A nanobody against a bacterial nucleotidyltransferase, substitution by substitution

The starting design is a 124-residue nanobody that lies across a helical patch, the neighbouring strands and the C-terminal tail of a bacterial nucleotidyltransferase. Nothing here is measured in the lab: the structures and the effect of each change are computed predictions.

Target sequence: MAAQPDPRLTRFREELLPIIMRVFAPDRVIAFGSRTRGEALRSSDLDLIVVARSFANVPWVDRQARVQEAIGAPFAMDFLCYTPEEFARKVEEFGVVQTAARTGIVLHPAAA

Starting nanobody: QVQLQESGGGLVQAGDSLRLSCAASGRTSIIKAYGWFRQAPGKEREFVAGIRWNDGSTHYADFVKGRFTISRDNVKNTVYLQMNSLKPEDTAVYYCAADVIDIIPEEERYWLYWGQGTQVTVSS

The predicted pose of the binder on its target:
Amino acid sequence: MAAQPDPRLTRFREELLPIIMRVFAPDRVIAFGSRTRGEALRSSDLDLIVVARSFANVPWVDRQARVQEAIGAPFAMDFLCYTPEEFARKVEEFGVVQTAARTGIVLHPAAA
Amino acid sequence: QVQLQESGGGLVQAGDSLRLSCAASGRTSIIKAYGWFRQAPGKEREFVAGIRWNDGSTHYADFVKGRFTISRDNVKNTVYLQMNSLKPEDTAVYYCAADVIDIIPEEERYWLYWGQGTQVTVSS
């Protein structure tokens, strides 16, 4: 039996992801966390990794706010925002980034 | 750190075959896809072939037309590109690429790790 799509993930993919693609031109966008595993509470945040070269000129502490502002966030979301080089380093360490790469839902690039 | 090293390039005649190798080292357990790209002088780097680690499925650029085959050796952490019926148009630097997600996109920007490249020259 196929799992029901998470409504926040669906809305993000259809409405918010296109904005992120236009504004940040990311190399990759990955959803992770409880909403990707069918374990979400109604109030659970949607967790995203966004990898974009444009973050190199933005201090770490400001990056999530830039993304939230660009999309006019309509519900709770957490963004981990990396440059490609930062993502490459983080994915080699045990932790949330490696786990998300292994088991998350890749929203960009699209499956071939 | 993941490192990729290509080998097996060289000068061959049209119609010849050549096998390229890409040895992966370092934290290779995170790699979910490997690919081959090539770049001829004055041209953009272009996708040749890719292989997904988890299910072994492959994807080829249209110009390959069955002439090239990507394969892997899990024990050696090595990926191969068997190139048959080589043409002068196949002359290029061939690059190995790898990524941590199980997708084979054709654009180079979506690949995290790259080798230094190996030259293949096919004379007429």

Numbering runs sequentially along each chain, with no antibody scheme. CDR3 makes most of the contacts. Its Val100 and Leu112 rest on the target helix bearing Phe87, Ala88 and Val91, while its Ile101 and Ile103 cover target Val106 and the tail. Binder Asp99 pairs with target Arg28, and binder Tyr110 lies against target Asp27, His108 and Pro109. CDR1 and the nanobody's N-terminus gather around target Glu92. Each variant is compared with the parent sequence, meaning the best design so far.

Against the parent sequence, I30W likely loses on binding by a wide margin. Binder Ile30, in CDR1, nestles against target Val91, Glu92 and Gln98. With tryptophan there, no reliable complex emerges, which suggests that an indole is too bulky for this helical surface.

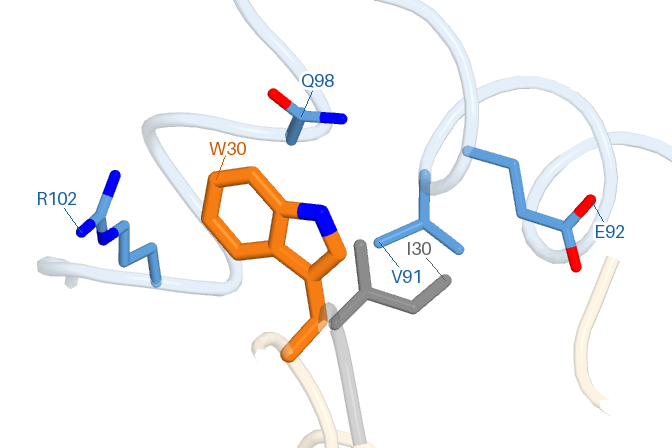
I30W beside target Val91, Glu92, Gln98 and Arg102, with the old side chain gray, the new one orange and target residues blue. The close-ups each come from a single predicted structure, whose polar contacts are dashed; the description keeps to bonds found in a majority of the models.

Carrying D99N, the binder is predicted to be severely impaired in binding. Its Asp99 forms a salt bridge with Arg28 on a target strand. Asparagine keeps the size but drops the charge, and the docking becomes uncertain, so the ion pair is probably what matters.

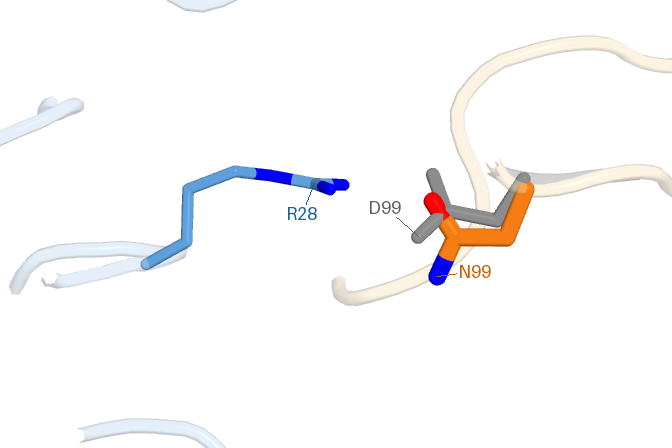
D99N near target Arg28, with the variant laid onto the parent's pose.

Binding is evaluated for I103Y+Y110F+L112R, which hurts it badly in the prediction. These CDR3 substitutions enlarge the residue on target Val106 and the tail, remove the hydroxyl beside target His108, and put a charge against target Phe87 and Ala88. The complex has no dependable arrangement, and this variant alone cannot apportion the blame.

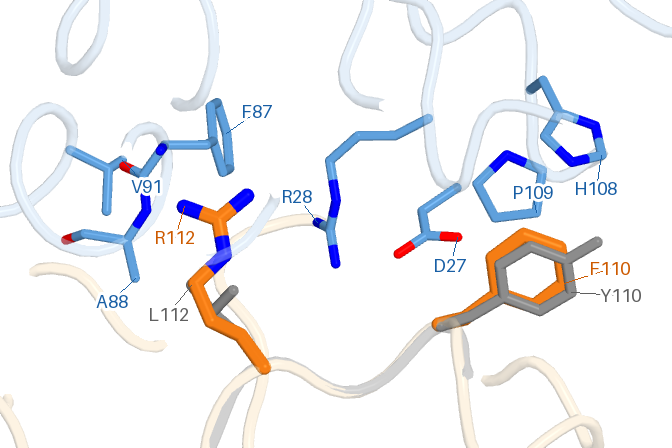
Y110F and L112R, laid onto the parent's pose, among target Asp27, Arg28, Phe87, Ala88, Val91, His108 and Pro109.

L112F makes predicted binding much weaker. Binder Leu112 sits on target Phe87 and Ala88, and although phenylalanine is also hydrophobic, the nanobody no longer settles convincingly. A rigid ring may fit this helix face poorly.

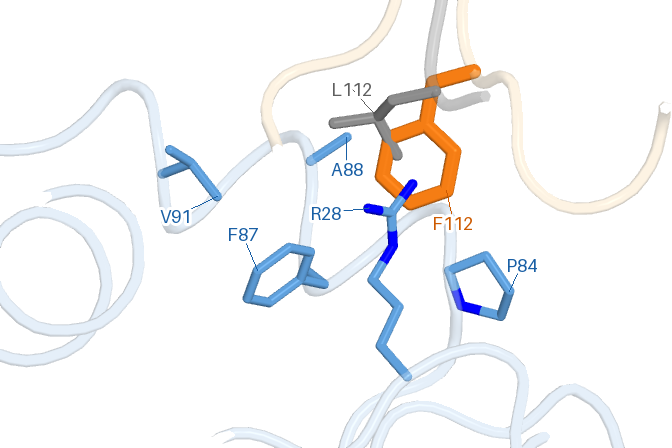
L112F with target Pro84, Phe87, Ala88 and Val91.

Against the parent sequence, Y113R likely ties on binding. At the end of CDR3, a hydrogen bond to target Glu92 becomes a salt bridge. Binder Lys32 also gains contact with target Arg102, but the hydrogen bonds from binder Gln1 to target Glu92 and from binder Arg109 to the backbone of target Ala25 disappear. The gains and losses may cancel, and the tyrosine stays.

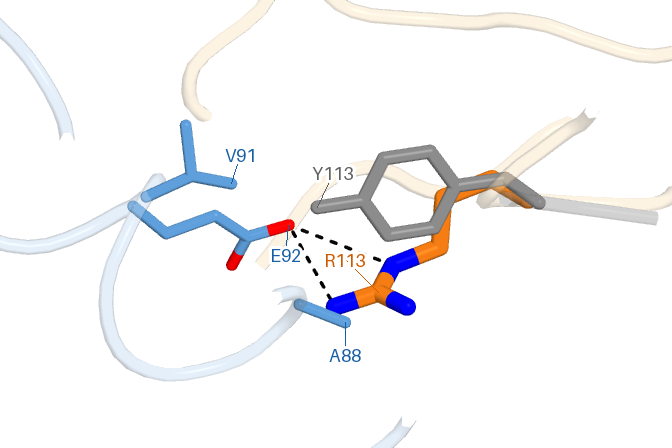
Y113R beside target Ala88, Val91 and Glu92.

Carrying Y110F, the binder is expected to bind far less well. Its Tyr110 lies on target Asp27, His108 and Pro109, with a side-chain hydrogen bond to His108 and a backbone one to Arg28. Removing just the hydroxyl leaves no trustworthy pose, which points to the His108 bond. This substitution alone could account for the earlier triple variant's loss.

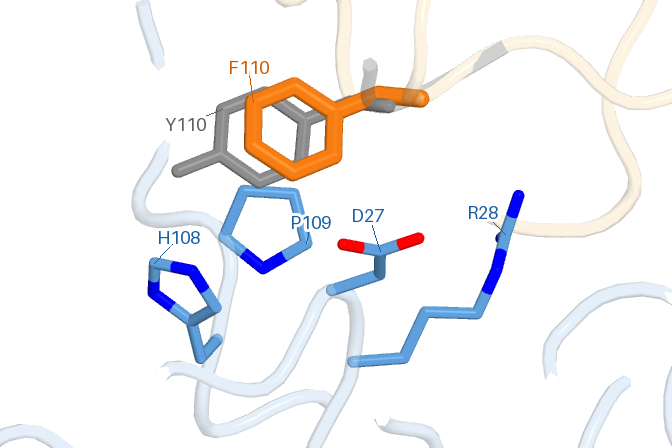
Y110F with target Asp27, Arg28, His108 and Pro109.

Tested next, I101R greatly hurts predicted binding. Binder Ile101 touches target Val106 and Pro109, and with arginine the placement becomes unreliable. A long, charged side chain is presumably hard to accommodate on this nonpolar patch, particularly near target Arg28.

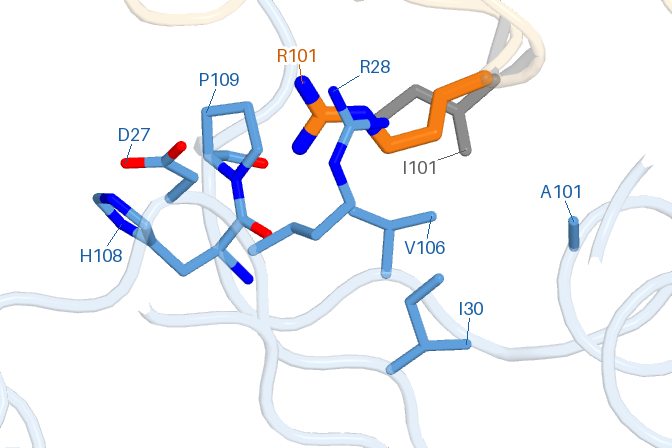
I101R, laid onto the parent's pose, near target Arg28, Ala101, Val106 and Pro109.

K32Q+E106A+L112M makes predicted binding stronger. Binder Lys32 in CDR1 and Glu106 in CDR3 have no persistent target contacts. In their place, Gln32 hydrogen-bonds to the backbone of target Ala101, and Ala106 just grazes target Ala112. Binder Met112 keeps the leucine's contacts with target Phe87 and Ala88 and extends to Val91, plausibly because a flexible chain can follow the helix surface. No substitution can be credited separately, and all three enter the parent sequence.

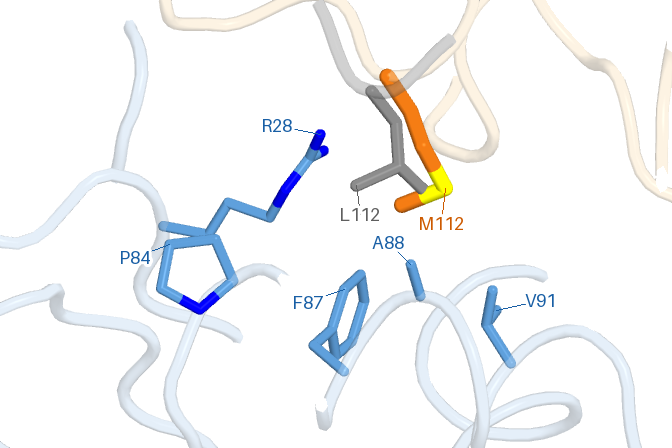
L112M against target Phe87, Ala88 and Val91.

Against this new parent sequence, Q32Y+I101N+E107Y likely loses heavily on binding. It replaces the glutamine bonded to target Ala101, puts an amide where isoleucine meets target Ala101, Val106 and Pro109, and adds a ring at a CDR3 position with no lasting contact. No credible complex results, so the individual effects remain unknown.

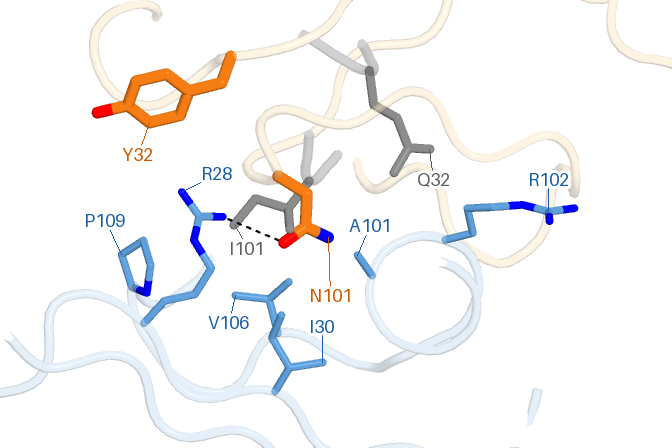
I101N and Q32Y near target Arg28, Ala101, Arg102, Val106 and Pro109.

Carrying I101T, the binder is improved in predicted binding. Threonine keeps the contacts with target Ala101 and Val106 and gives up Pro109, while neighbouring binder Val100 now reaches target Ala101. A smaller side chain that is still beta-branched may let the loop seat better, which would also fit the result with arginine. Thr101 is carried forward.

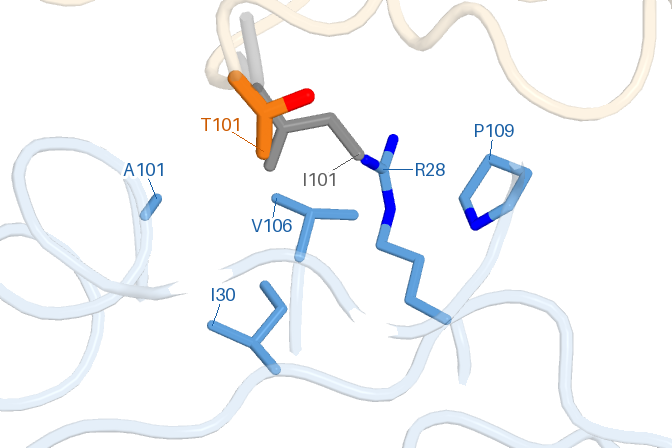
I101T with target Ala101, Val106 and Pro109.

Evaluated on that background, Y110L sharply reduces predicted binding. Leucine still touches target Asp27 and Pro109, and the backbone bond to target Arg28 survives. However, all contact with target His108 goes, and binder Thr101 slips off target Ala101. Hydrophobic packing alone seems insufficient here.

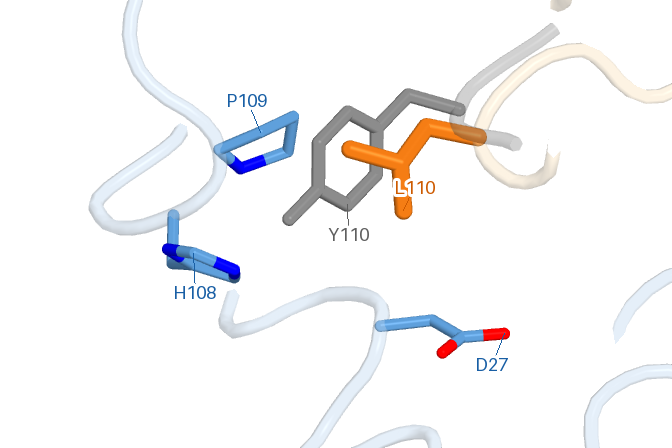
Y110L beside target Asp27, His108 and Pro109.

I30V+V100N+A106L makes computed binding much weaker. It shortens the CDR1 side chain on target Glu92 and Gln98, enlarges the residue near target Ala112, and puts an amide where binder Val100 meets target Phe87, Val91 and Ala101. The docking is too uncertain to interpret. Burying that amide is a reasonable suspect, but its effect is not isolated.

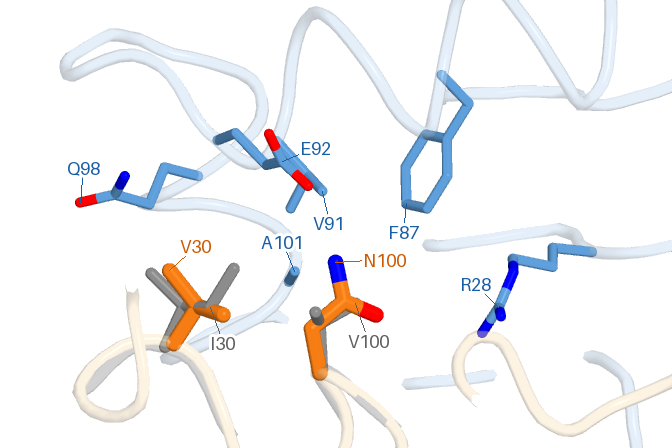
V100N and I30V, laid onto the parent's pose, with target Phe87, Val91, Glu92, Gln98 and Ala101.

Against the parent sequence, Y110R likely loses a great deal of binding. Yet arginine retains the tyrosine's contacts, including the hydrogen bond to target His108, and adds a salt bridge and a hydrogen bond to target Asp27. The backbone of binder Ser29 also bonds to target Arg102. These contacts do not explain the loss. Perhaps the site needs a rigid ring as well as a hydrogen-bonding tip.

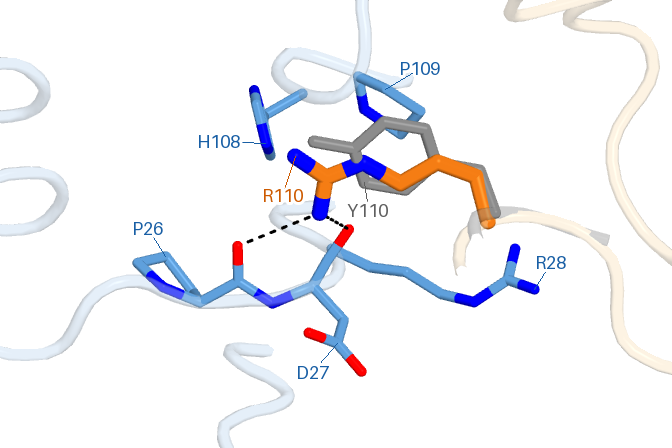
Y110R among target Asp27, Arg28, His108 and Pro109.

Carrying D99Y, the binder is greatly impaired in modelled binding. Tyrosine cannot form the salt bridge with target Arg28, and no well-defined complex appears. Since the much smaller asparagine fares similarly, the missing charge is the simplest explanation.

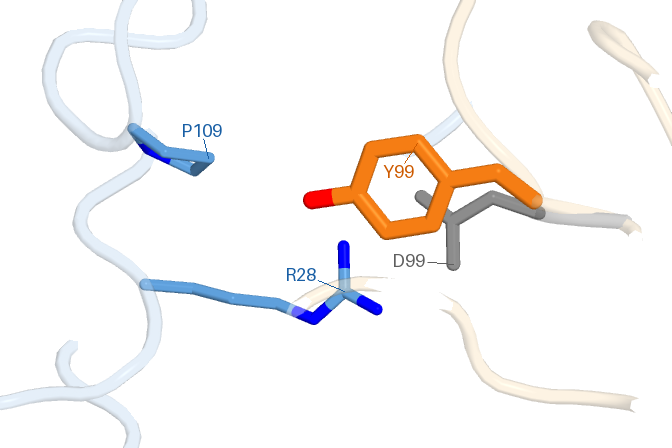
D99Y, laid onto the parent's pose, near target Arg28 and Pro109.

Binding is evaluated for Y110D, which hurts it in the prediction. Aspartate touches only target Pro109, losing Asp27, Arg28 and His108. It is short and brings a negative charge near target Asp27, both plausible liabilities. The contacts do not explain why it costs less than the other replacements of this tyrosine.

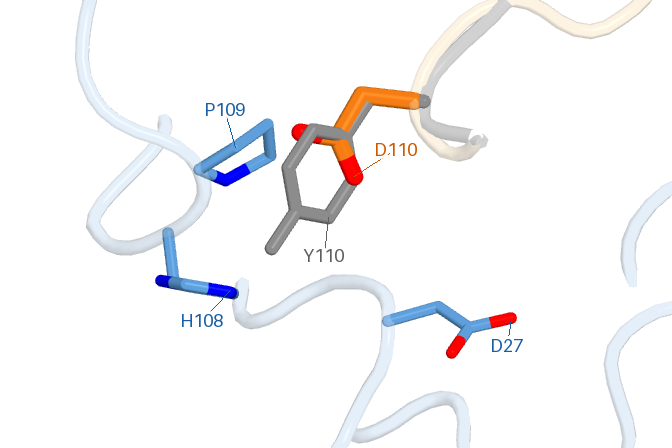
Y110D with target Asp27, His108 and Pro109.

M112D makes predicted binding far weaker. The nanobody adopts a different pose, in which its Asp112 touches target Leu80, hydrogen-bonds to Tyr82 and pairs with Lys90. The methionine's contacts with target Phe87, Ala88 and Val91 are gone, probably because that nonpolar face offers a carboxylate no partner.

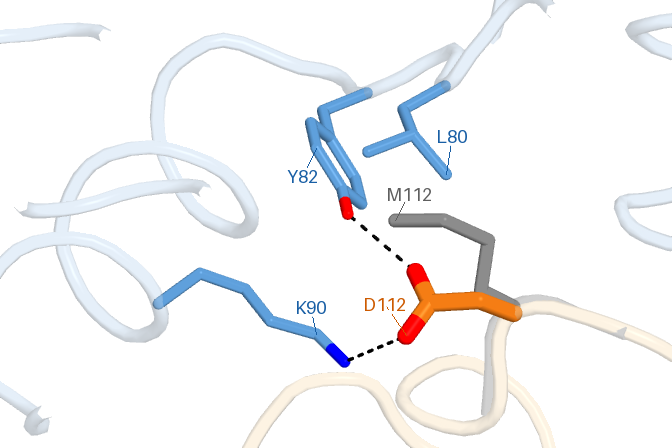
M112D near target Leu80, Tyr82 and Lys90, with the parent laid onto the variant's pose.

Against the parent sequence, D102N likely wins on binding. Neither side chain at this CDR3 position holds a steady contact with the target, so the contacts offer no explanation. Removing the charge might affect the loop's conformation or its longer-range electrostatics. The substitution is kept.

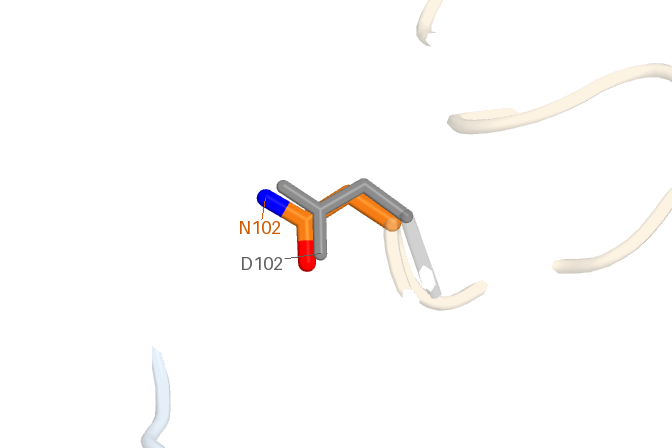
D102N, with no target residue close enough to be drawn.

The best design overall is therefore K32Q+I101T+D102N+E106A+L112M, predicted to bind far better than the start and with a confidently modelled interface.

Its sequence: QVQLQESGGGLVQAGDSLRLSCAASGRTSIIQAYGWFRQAPGKEREFVAGIRWNDGSTHYADFVKGRFTISRDNVKNTVYLQMNSLKPEDTAVYYCAADVTNIIPAEERYWMYWGQGTQVTVSS

In this complex, binder Gln32 rests against target Arg102, and the target's tail is more extensively engaged. Binder His59 and Ile104 both hydrogen-bond to the backbone of target Ala112, binder Ala106 packs against that residue, and binder Pro105 meets target Pro109.

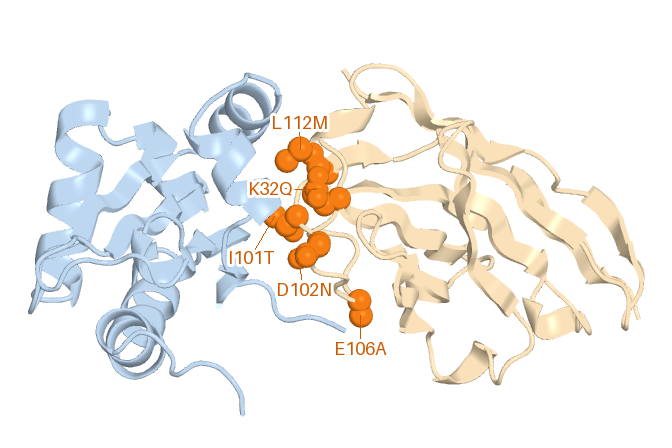
The whole final complex, with the target pale blue, the binder pale orange and side chains that differ from the start as orange spheres.

For this target, the predictions favor two polar anchors in CDR3: aspartate at binder position 99 to pair with target Arg28, and tyrosine at 110 to lie on target Asp27 and Pro109 while bonding to His108. Every replacement tried at either position lowers predicted binding, even the most conservative.

Around those anchors, they favor modestly sized side chains. The target's Phe87, Ala88 and Val91 face suits an aliphatic residue such as methionine at binder position 112, with valine retained at 100. The target's Ala101 and Val106 patch prefers threonine at binder position 101. The binder's Ile30 and Ile103 remain as packing residues, and its position 113 can serve target Glu92 with either tyrosine or arginine. Asparagine is favored over aspartate at binder position 102, while Gln32 and Ala106 have support only in combination with Met112. The changes to avoid are a bulky ring at binder position 30 or 112, a charge at 101 or 112 of the kind tried here, and any loss of the two anchors, even when the replacement appears to make extra contacts.